# Tuning a minibinder against a phage head-tail adaptor

The surface this binder covers on the target, a phage head-tail adaptor from Eubacteriales, is a patch of largely hydrophobic strands bordered by loops and a charged helix. The binder is a helical protein of 93 residues.

Target sequence: MISPFGQMYLRPGNLWTDFEVRRSVSRNENGFAVTEYVACGVLSGILAEASATDADRTRHRWNQEQHSLTHTLVIRGRADVQKGDQLIAQERGFLVLLCDDIGNLGASGLIYLEERNDIR

Starting binder: DSLVEEFLAFIREKIEKIQEKGSDLAEEVAAYLNTIISVLERSELSKEEKFEAVMFIFEVAKELLDKNPDDPDAEYLREIVDEIERKFIEINQ

Backbone model:
């Protein structure tokens, strides 16, 4: 049995990742503001570890005292994702630090993430 | 693998050249190329997994350039991206 695509074009293995996108919303409950995260979409792409160059390039665009850049996510096309969103891939949780929208590009294909144990 | 190490050195040289432009578009293309390096340096991935991921990233980078045809650096950056992609395909044949 021979694959029509050959072995070299099967698919991106460990790096292709499917995410649920969650976004914070505020609501009034008993006179208090309550913040919760709600599912607002899905997203898929190539999840890669961030390099020191990625951190250096973006350092002025997110708070390095409170966060660490751990991953980059490459997607195709425009995604409804913004800074502060959470991306959930099974047992892994990521905070969106920055969506790169340099210039008049329309939609950035690069999303900068911090993997966090406290995001589920 | 010496071919992959030569290719990584080649990409790093091109990234430095691209970054000398200083434009926002050049910086974004450099970011995609840095992501390709990160994929190729993962020893736990198969050659096929790396190839598919890297080709996907090339496609995204080219789509970025296609959406910005009037940028003064777009043609220059596309020529470099195409050159890198051709060399990558060569070492995987």
């Amino acid at each position: 049995m021979i694959s029509p695509f050959g072995q070299m074009y099967l698919r991106p293995g460990n790096l292709w990742t499917d995410f649920e996108v969650r976004r914070s919303v505020s609501r009034n409950e008993n006179g208090f503001a309550v913040t919760e995260y709600v599912a607002c979409g899905v997203l898929s792409g190539i999840l890669a570890e961030a390099s020191a160059t990625d951190a250096d390039r973006t350092r002025h665009r997110w708070n390095q005292e409170q966060h660490s850049l751990t991953h980059t996510l490459v997607i195709r096309g425009r995604a409804d994702v913004q800074k502060g969103d959470q991306l959930i891939a099974q047992e892994r949780g990521f905070l969106v630090l920055l969506c790169d929208d340099i210039g008049n590009l329309g939609a950035s294909g690069l999303i900068y993430l911090e993997e966090r144990n406290d995001i589920r | 693998d010496s071919l992959v190490e030569e290719f990584l050195a080649f990409i790093r040289e091109k990234i430095e050249k691209i970054q000398e432009k200083g434009s926002d578009l050049a910086e974004e293309v450099a970011a995609y190329l840095n992501t390709i390096i990160s994929v190729l340096e993962r020893s736990e991935l198969s050659k096929e997994e790396k190839f598919e991921a890297v080709m996907f990233i090339f496609e995204v980078a080219k789509e970025l350039l296609d959406k910005n045809p009037d940028d003064p650096d777009a043609e220059y950056l596309r020529e470099i991206v195409d050159e890198i992609e051709r060399k990558f395909i060569e070492i995987n044949q």

All structures and binding outcomes here are computed predictions, and none has been measured. Each mutant is made from the best design so far and compared with it, and its swaps carry forward only if it ranks better.

## 1. S38Q and E44G

Binder Ser38, in helix 2, hydrogen-bonds to the backbone of target Glu49, while binder Glu44, in a loop, has no lasting contact. The mutant ranks better, and both swaps are kept. Gln38 packs against Glu49, and binder Leu25 and Asn68 pick up target Leu105. Glutamine's longer reach may help, though a more flexible loop could also contribute.

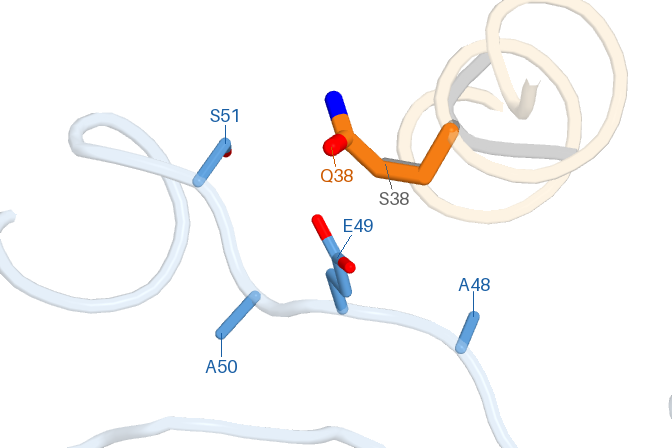
S38Q, with the old side chain in gray, the new one in orange, and target Ala48, Glu49, Ala50 and Ser51 in blue. Dashes in these pictures mark polar contacts in a single prediction; the text follows the consensus of the predictions, so the two can differ.

## 2. A31V and K67R

Binder Ala31, in helix 2, rests on target Arg57, and binder Lys67, in helix 3, grazes target Leu105 and Gly106. This pair ranks better and carries forward. In a shifted pose, Val31 meets target Asp54, Thr72 and Leu110, while Arg67 forms a salt bridge with target Asp100 and lies against Ile102. Fuller packing and the new charge pair are both plausible causes.

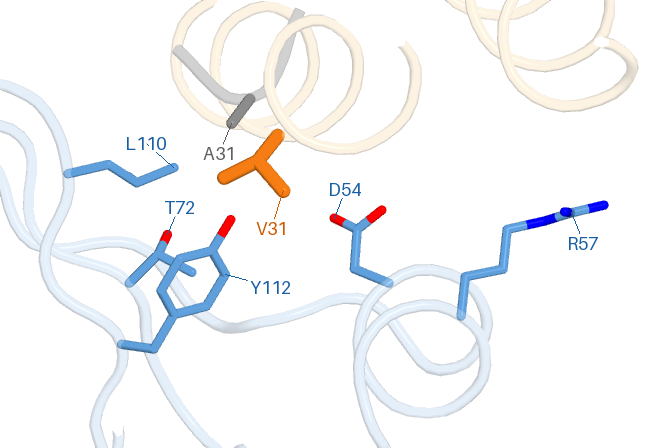
A31V among target Asp54, Arg57, Thr72, Leu110 and Tyr112.

## 3. N34T and Q38R

Binder Asn34 and Gln38, in helix 2, both hydrogen-bond to the backbone of target Glu49, and the glutamine also packs against target Ala48 and Glu49. The result ranks far worse. Thr34 touches target Asp54 and Arg38 pairs with Glu49, but an exposed salt bridge is probably a poor trade for the backbone bonds.

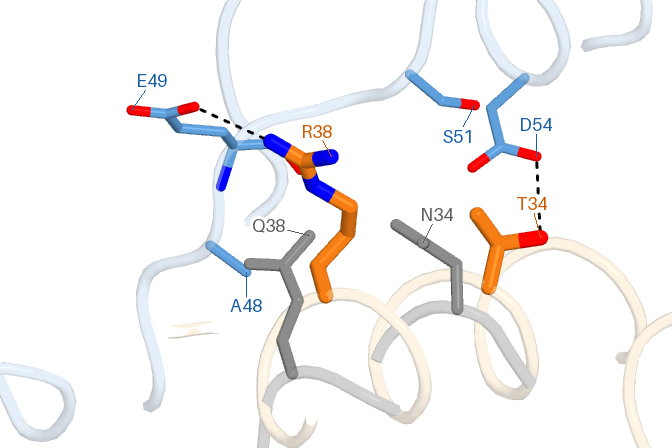
Q38R and N34T beside target Ala48, Glu49, Ser51 and Asp54.

## 4. E28R and A53R

Binder Glu28, in helix 2, forms a salt bridge with target Arg61 and sits near Asp100. Binder Ala53, in helix 3, touches target Leu15. With both arginines, the design ranks far worse. The pose shifts, Arg28 pairs with Asp100 but faces the like charge of Arg61, and Arg53 lies on target Leu15 and Ile46. Repulsion, or a bulky charge on a greasy patch, may be responsible.

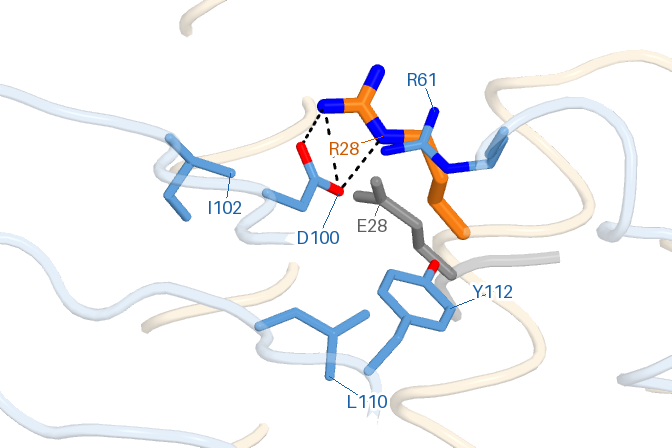
E28R near target Arg61, Asp100 and Ile102.

## 5. E27W and V31R

Binder Glu27, in helix 2, lies against target Asp54, Arg57 and Thr58, and binder Val31 against target Asp54, Thr72 and Leu110. The ranking is about the same. Trp27 covers target Thr53, Asp54 and Arg57, while Arg31 pairs with Asp54 and hydrogen-bonds to target Tyr112. These gains may be offset by repulsion from Arg57 and by contacts lost at binder Gln19.

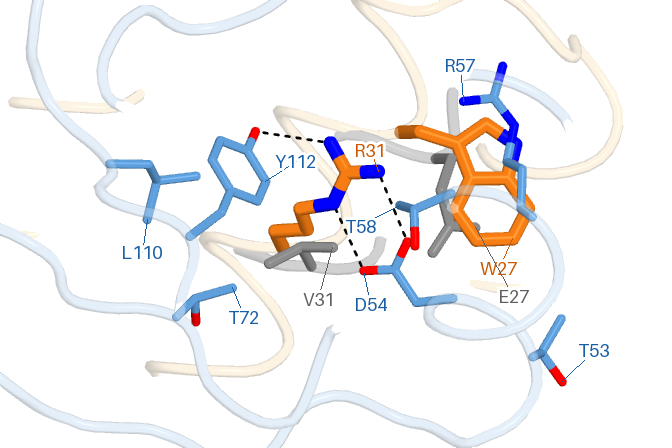
V31R and E27W with target Thr53, Asp54, Arg57 and Tyr112.

## 6. F56K and R67V

Binder Phe56, in helix 3, nestles among target Trp16, Ile46, Val74 and Arg76, and binder Arg67 pairs with target Asp100. The mutant ranks far worse and cannot be placed reliably on the target. A likely cause is a charge entering a mostly hydrophobic site, perhaps compounded by removal of the salt bridge.

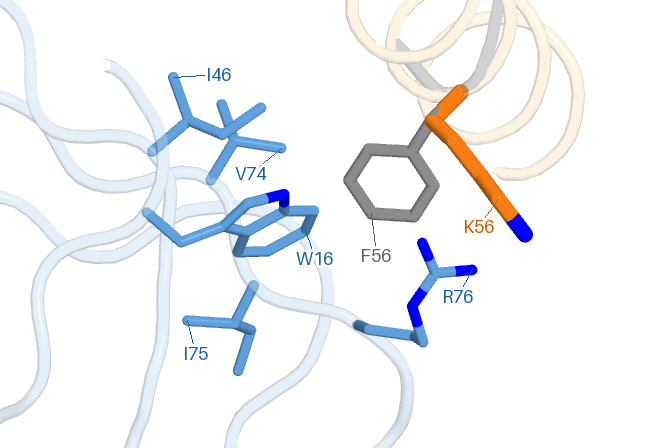
F56K laid onto the earlier design's pose, with target Trp16, Ile46, Val74 and Arg76.

## 7. F56G and I57E

Binder Phe56 fills the site beside target Trp16, and binder Ile57 touches target Ile46. Replacing both leaves the ranking roughly level. The binder adopts a different pose, in which Gly56 has no stable contact and Glu57 forms a salt bridge with target Arg76. The tie probably reflects this other arrangement and says little about the ring's value in the original one.

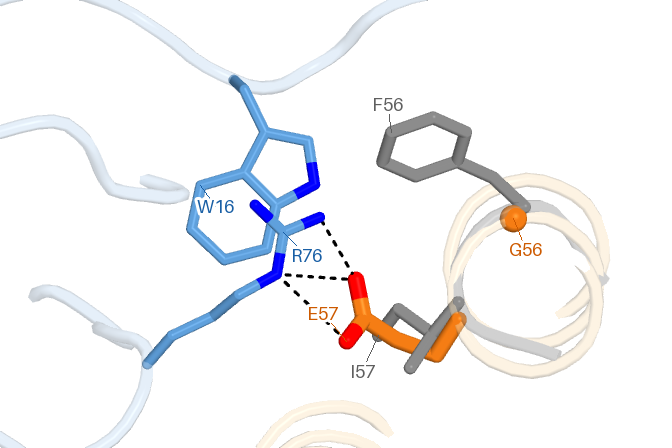
F56G and I57E near target Trp16 and Arg76, with the old binder laid onto the new pose.

## 8. R42M and F56V

From a loop, binder Arg42 hydrogen-bonds to the backbone of target Asn14 and Leu47, while binder Phe56 spans target Trp16, Ile46, Val74 and Arg76. This mutant ranks worse. Met42 rests on target Leu15, and Val56 reaches only Trp16. Either the missing backbone bonds or the underfilled site could explain the drop.

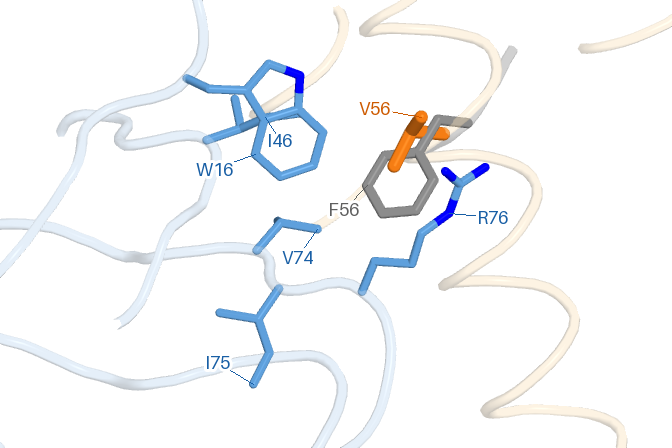
F56V facing target Trp16, Ile46, Val74 and Arg76.

## 9. L45M and I57Y

Binder Leu45, in a loop, touches target Asn14 and Leu15, and binder Ile57 touches target Ile46. The pair ranks far worse. No dependable pose emerges, so contacts cannot explain the result, although tyrosine may be too large for this position.

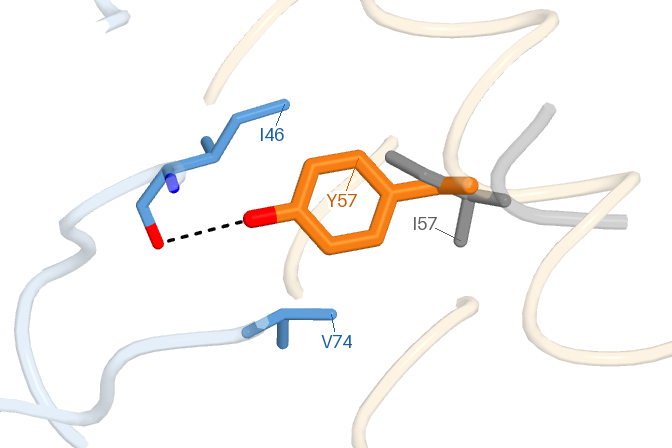
I57Y beside target Ile46 and Val74.

## 10. D24E and R42S

Binder Asp24, in helix 2, hydrogen-bonds to target His60, and binder Arg42 to the backbone of target Asn14 and Leu47. A far worse ranking follows. Glu24 only brushes target Ile102, and Ser42 hardly reaches target Leu15. Serine is presumably too short for the backbone bonds, while glutamate keeps the charge but may misplace it.

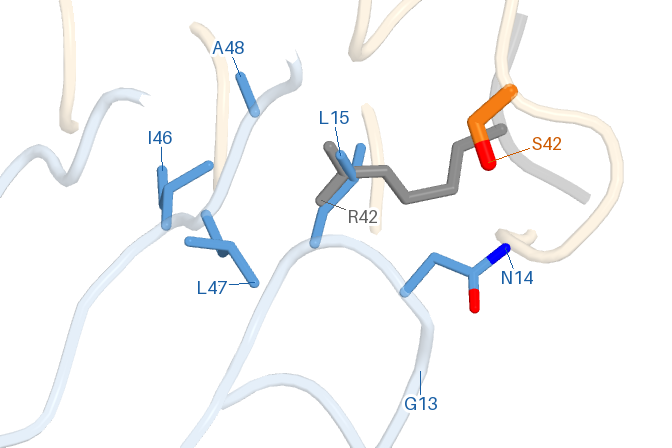
R42S near target Asn14, Leu15 and Leu47.

## 11. Q19W and F56E

Binder Gln19, in helix 1, hydrogen-bonds to target Asp54 and, through its backbone, to Arg57. Binder Phe56 occupies the hydrophobic site by target Trp16. The design ranks far worse. In a different pose, Trp19 lies on target Leu105 and Glu56 hydrogen-bonds to Trp16. The cost of burying a carboxylate may help drive the binder from its earlier position.

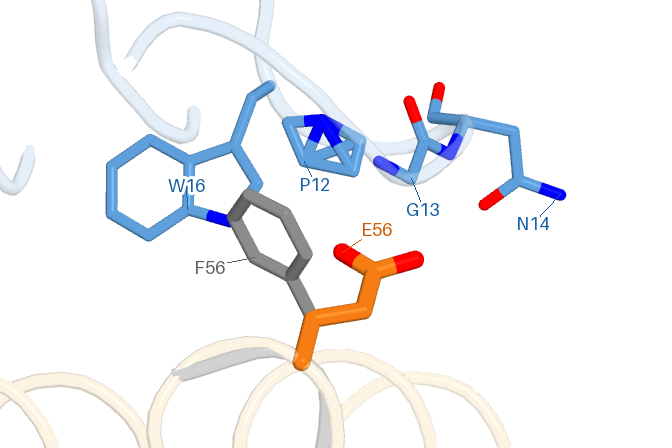
F56E near target Pro12, Gly13, Asn14 and Trp16, with the old binder laid onto the new pose.

## 12. Y32T and F56L

Binder Tyr32, in helix 2, covers target Val74 and Leu110, and binder Phe56 contacts target Trp16, Ile46, Val74 and Arg76. Without these rings, the mutant ranks far worse. The pose shifts, Thr32 scarcely meets Leu110, and Leu56 keeps only Trp16 and Arg76. The smaller side chains seem unable to cover the target's strands.

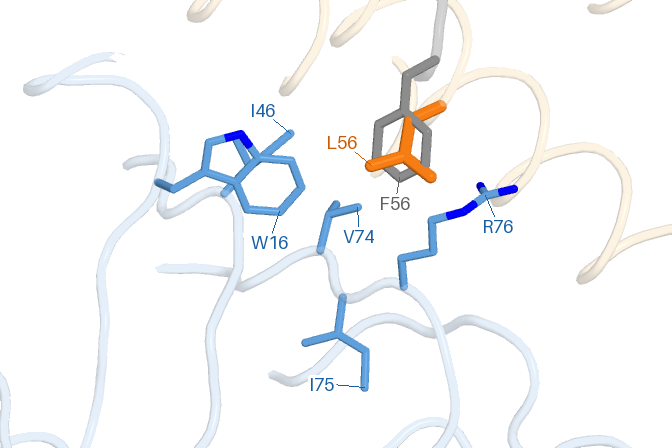
F56L among target Trp16, Ile46, Val74 and Arg76.

## 13. E27L and R42I

Binder Glu27 sits against target Asp54, Arg57 and Thr58, while binder Arg42 bonds to the target backbone at Asn14 and Leu47. This combination ranks far worse. Leu27 touches Arg57, and Ile42 makes no lasting contact. Since tryptophan was tolerated at position 27, losing Arg42 is the likelier cause, though it is not tested alone.

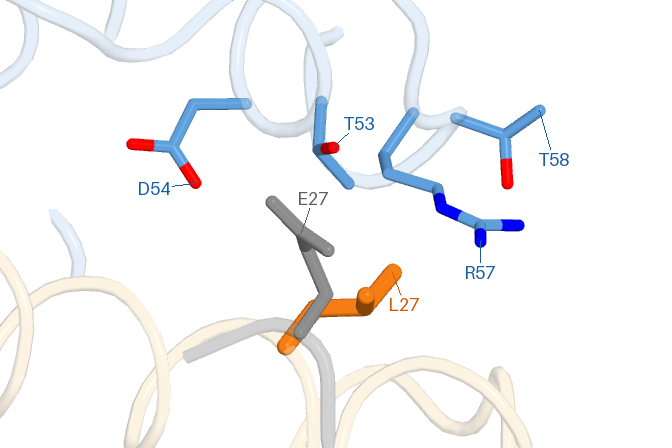
E27L beside target Thr53, Asp54, Arg57 and Thr58.

## 14. L45A and P69A

In the binder's loops, Leu45 touches target Asn14 and Leu15, while binder Pro69 has no regular partner. The ranking is essentially unchanged. Ala45 still meets Leu15, which binder Arg42 now also packs against, so a large side chain seems unnecessary at position 45.

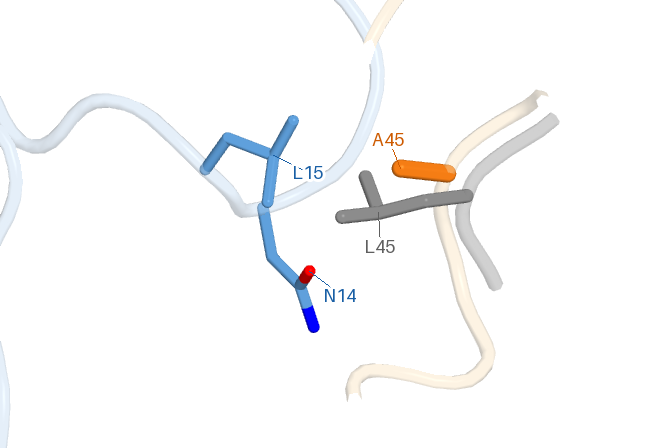
L45A next to target Asn14 and Leu15.

## 15. Q19H and T35V

Binder Gln19 contacts target Asp54 and Arg57, and binder Thr35, in helix 2, sits on target Ala48 and Val74. The mutant ranks better and becomes the best design so far. His19 packs against target Thr53 and Arg57 and keeps the backbone bond to Arg57. Val35 has the same partners as threonine, but a methyl in place of a hydroxyl probably suits them better. Binder Glu27 also leaves the like-charged Asp54 for a salt bridge with Arg57, which may contribute.

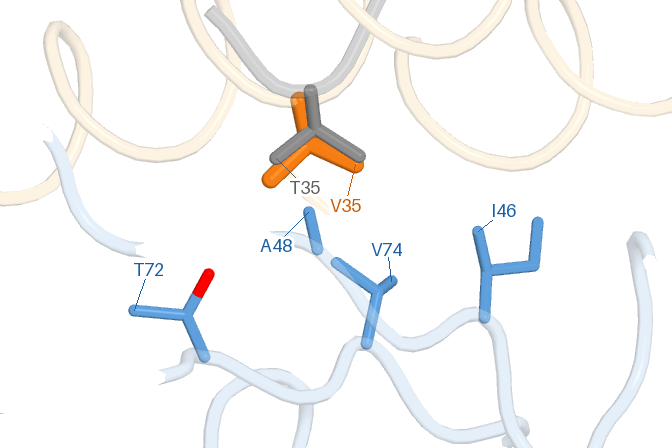
T35V facing target Ile46, Ala48, Thr72 and Val74.

## 16. V31L and S43A

Binder Val31 touches target Asp54, Thr72 and Leu110, whereas binder Ser43, in a loop, has no persistent contact. The two designs rank about equally. Leu31 additionally reaches target Tyr112, but binder His19 loses contacts with the target's helix, possibly cancelling the gain.

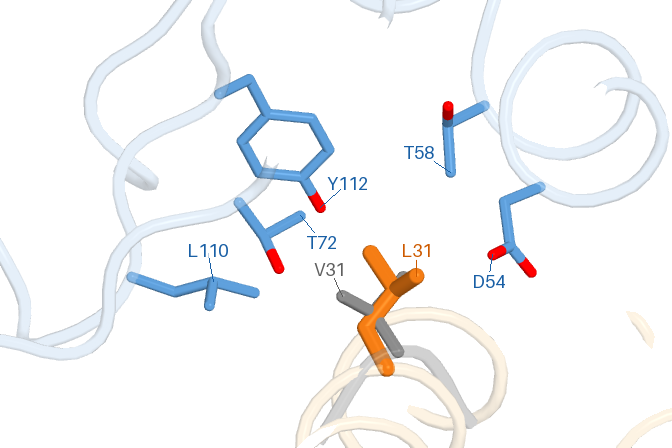
V31L among target Asp54, Thr72, Leu110 and Tyr112.

## 17. D24T and Q38H

Binder Asp24 hydrogen-bonds to target His60 and leans on Arg61. Binder Gln38 packs against target Ala48 and Glu49 and bonds to the latter's backbone. The result ranks far worse. Thr24 only skims Arg61, His38 keeps the packing without the bond, and binder Glu27 loses its salt bridge with target Arg57. These polar losses together probably explain the fall.

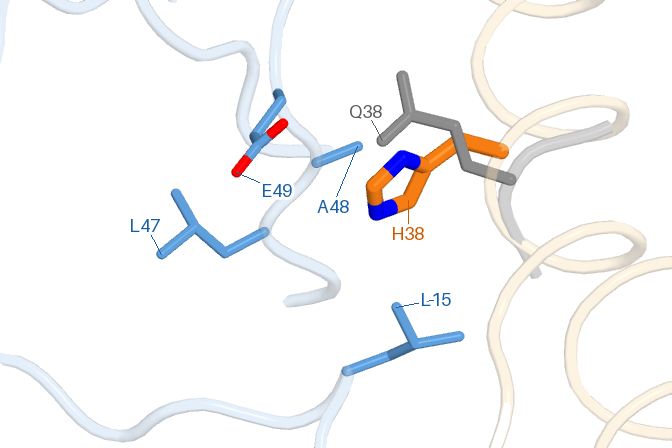
Q38H beside target Leu15, Leu47, Ala48 and Glu49.

## 18. Y32K and V39P

Binder Tyr32 lies across target Val74, Gly109 and Leu110 and bonds to the backbone of Leu110. Binder Val39, also in helix 2, touches target Leu15. The mutant ranks far worse, with no trustworthy pose. Lysine likely fits the hydrophobic strands poorly, and proline may distort the helix.

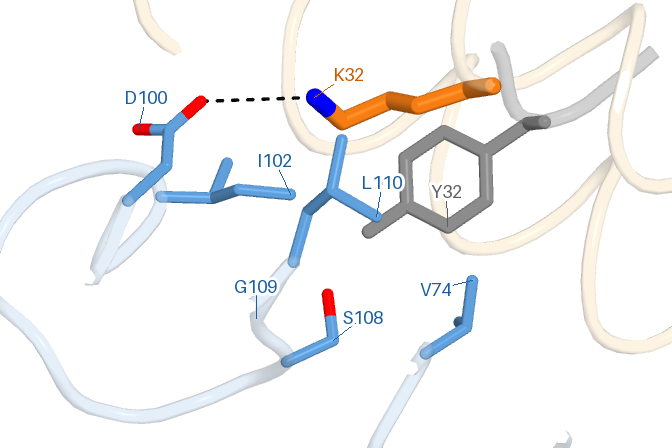
Y32K with target Val74, Gly109 and Leu110.

## 19. E28F and V31P

Binder Glu28 pairs with target Arg61, hydrogen-bonds to Tyr112 and sits near the like-charged Asp101. Binder Val31 contacts target Asp54, Thr72 and Leu110. The ranking hardly moves. Phe28 packs against target Arg61, Leu98 and Tyr112, while Pro31 keeps only Asp54. Aromatic packing may make up for the lost contacts.

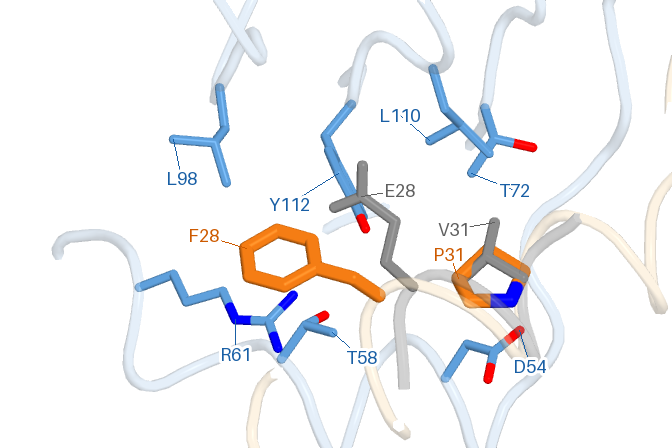
E28F and V31P with target Asp54, Arg61, Leu98 and Tyr112.

## The final design

Mutant 15 is the best overall, carrying S38Q, E44G, A31V, K67R, Q19H and T35V. It ranks far better than the starting binder, and its interface is predicted with confidence.

Final binder: DSLVEEFLAFIREKIEKIHEKGSDLAEEVAVYLNVIIQVLERSGLSKEEKFEAVMFIFEVAKELLDRNPDDPDAEYLREIVDEIERKFIEINQ

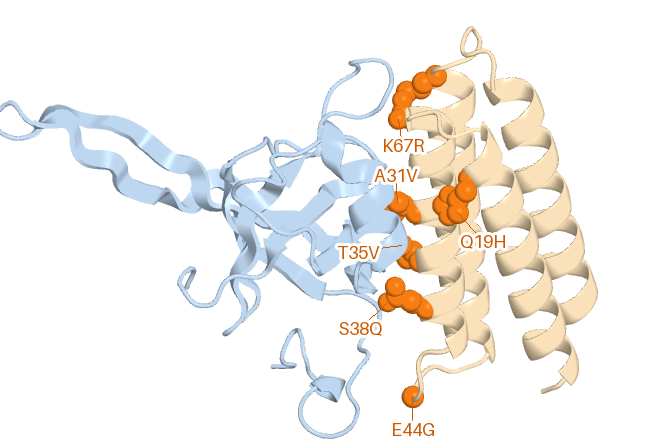
The final complex, with the target in pale blue, the binder in pale orange, and side chains that differ from the start as orange spheres.

## What this target wants from a binder

The predictions favor a hydrophobic center supplied by binder helices 2 and 3. Aromatic rings suit position 32, over target Val74 and Leu110, and position 56, among target Trp16, Ile46, Val74 and Arg76. Compact nonpolar side chains at binder positions 35, 39, 53, 57 and 60 complete the cover over target Leu15, Ile46, Ala48 and Val74. Valine serves at position 31, although that site accepts varied replacements.

Around the rim, the predictions favor polar groups with suitable reach: binder Gln38 and Arg42 for the target backbone at Glu49 and Leu47, and binder His19, Asp24, Glu27 and Glu28 along the target helix bearing Arg57, His60 and Arg61. Positions 27 and 28 can also take aromatic residues.

Because the swaps come in pairs, these single-position preferences are inferences. In this pose, the predictions argue against shrinking the central rings, putting charges on the hydrophobic patch, replacing binder Asp24, or giving up the backbone hydrogen bonds of binder Gln38 and Arg42, even in exchange for a salt bridge.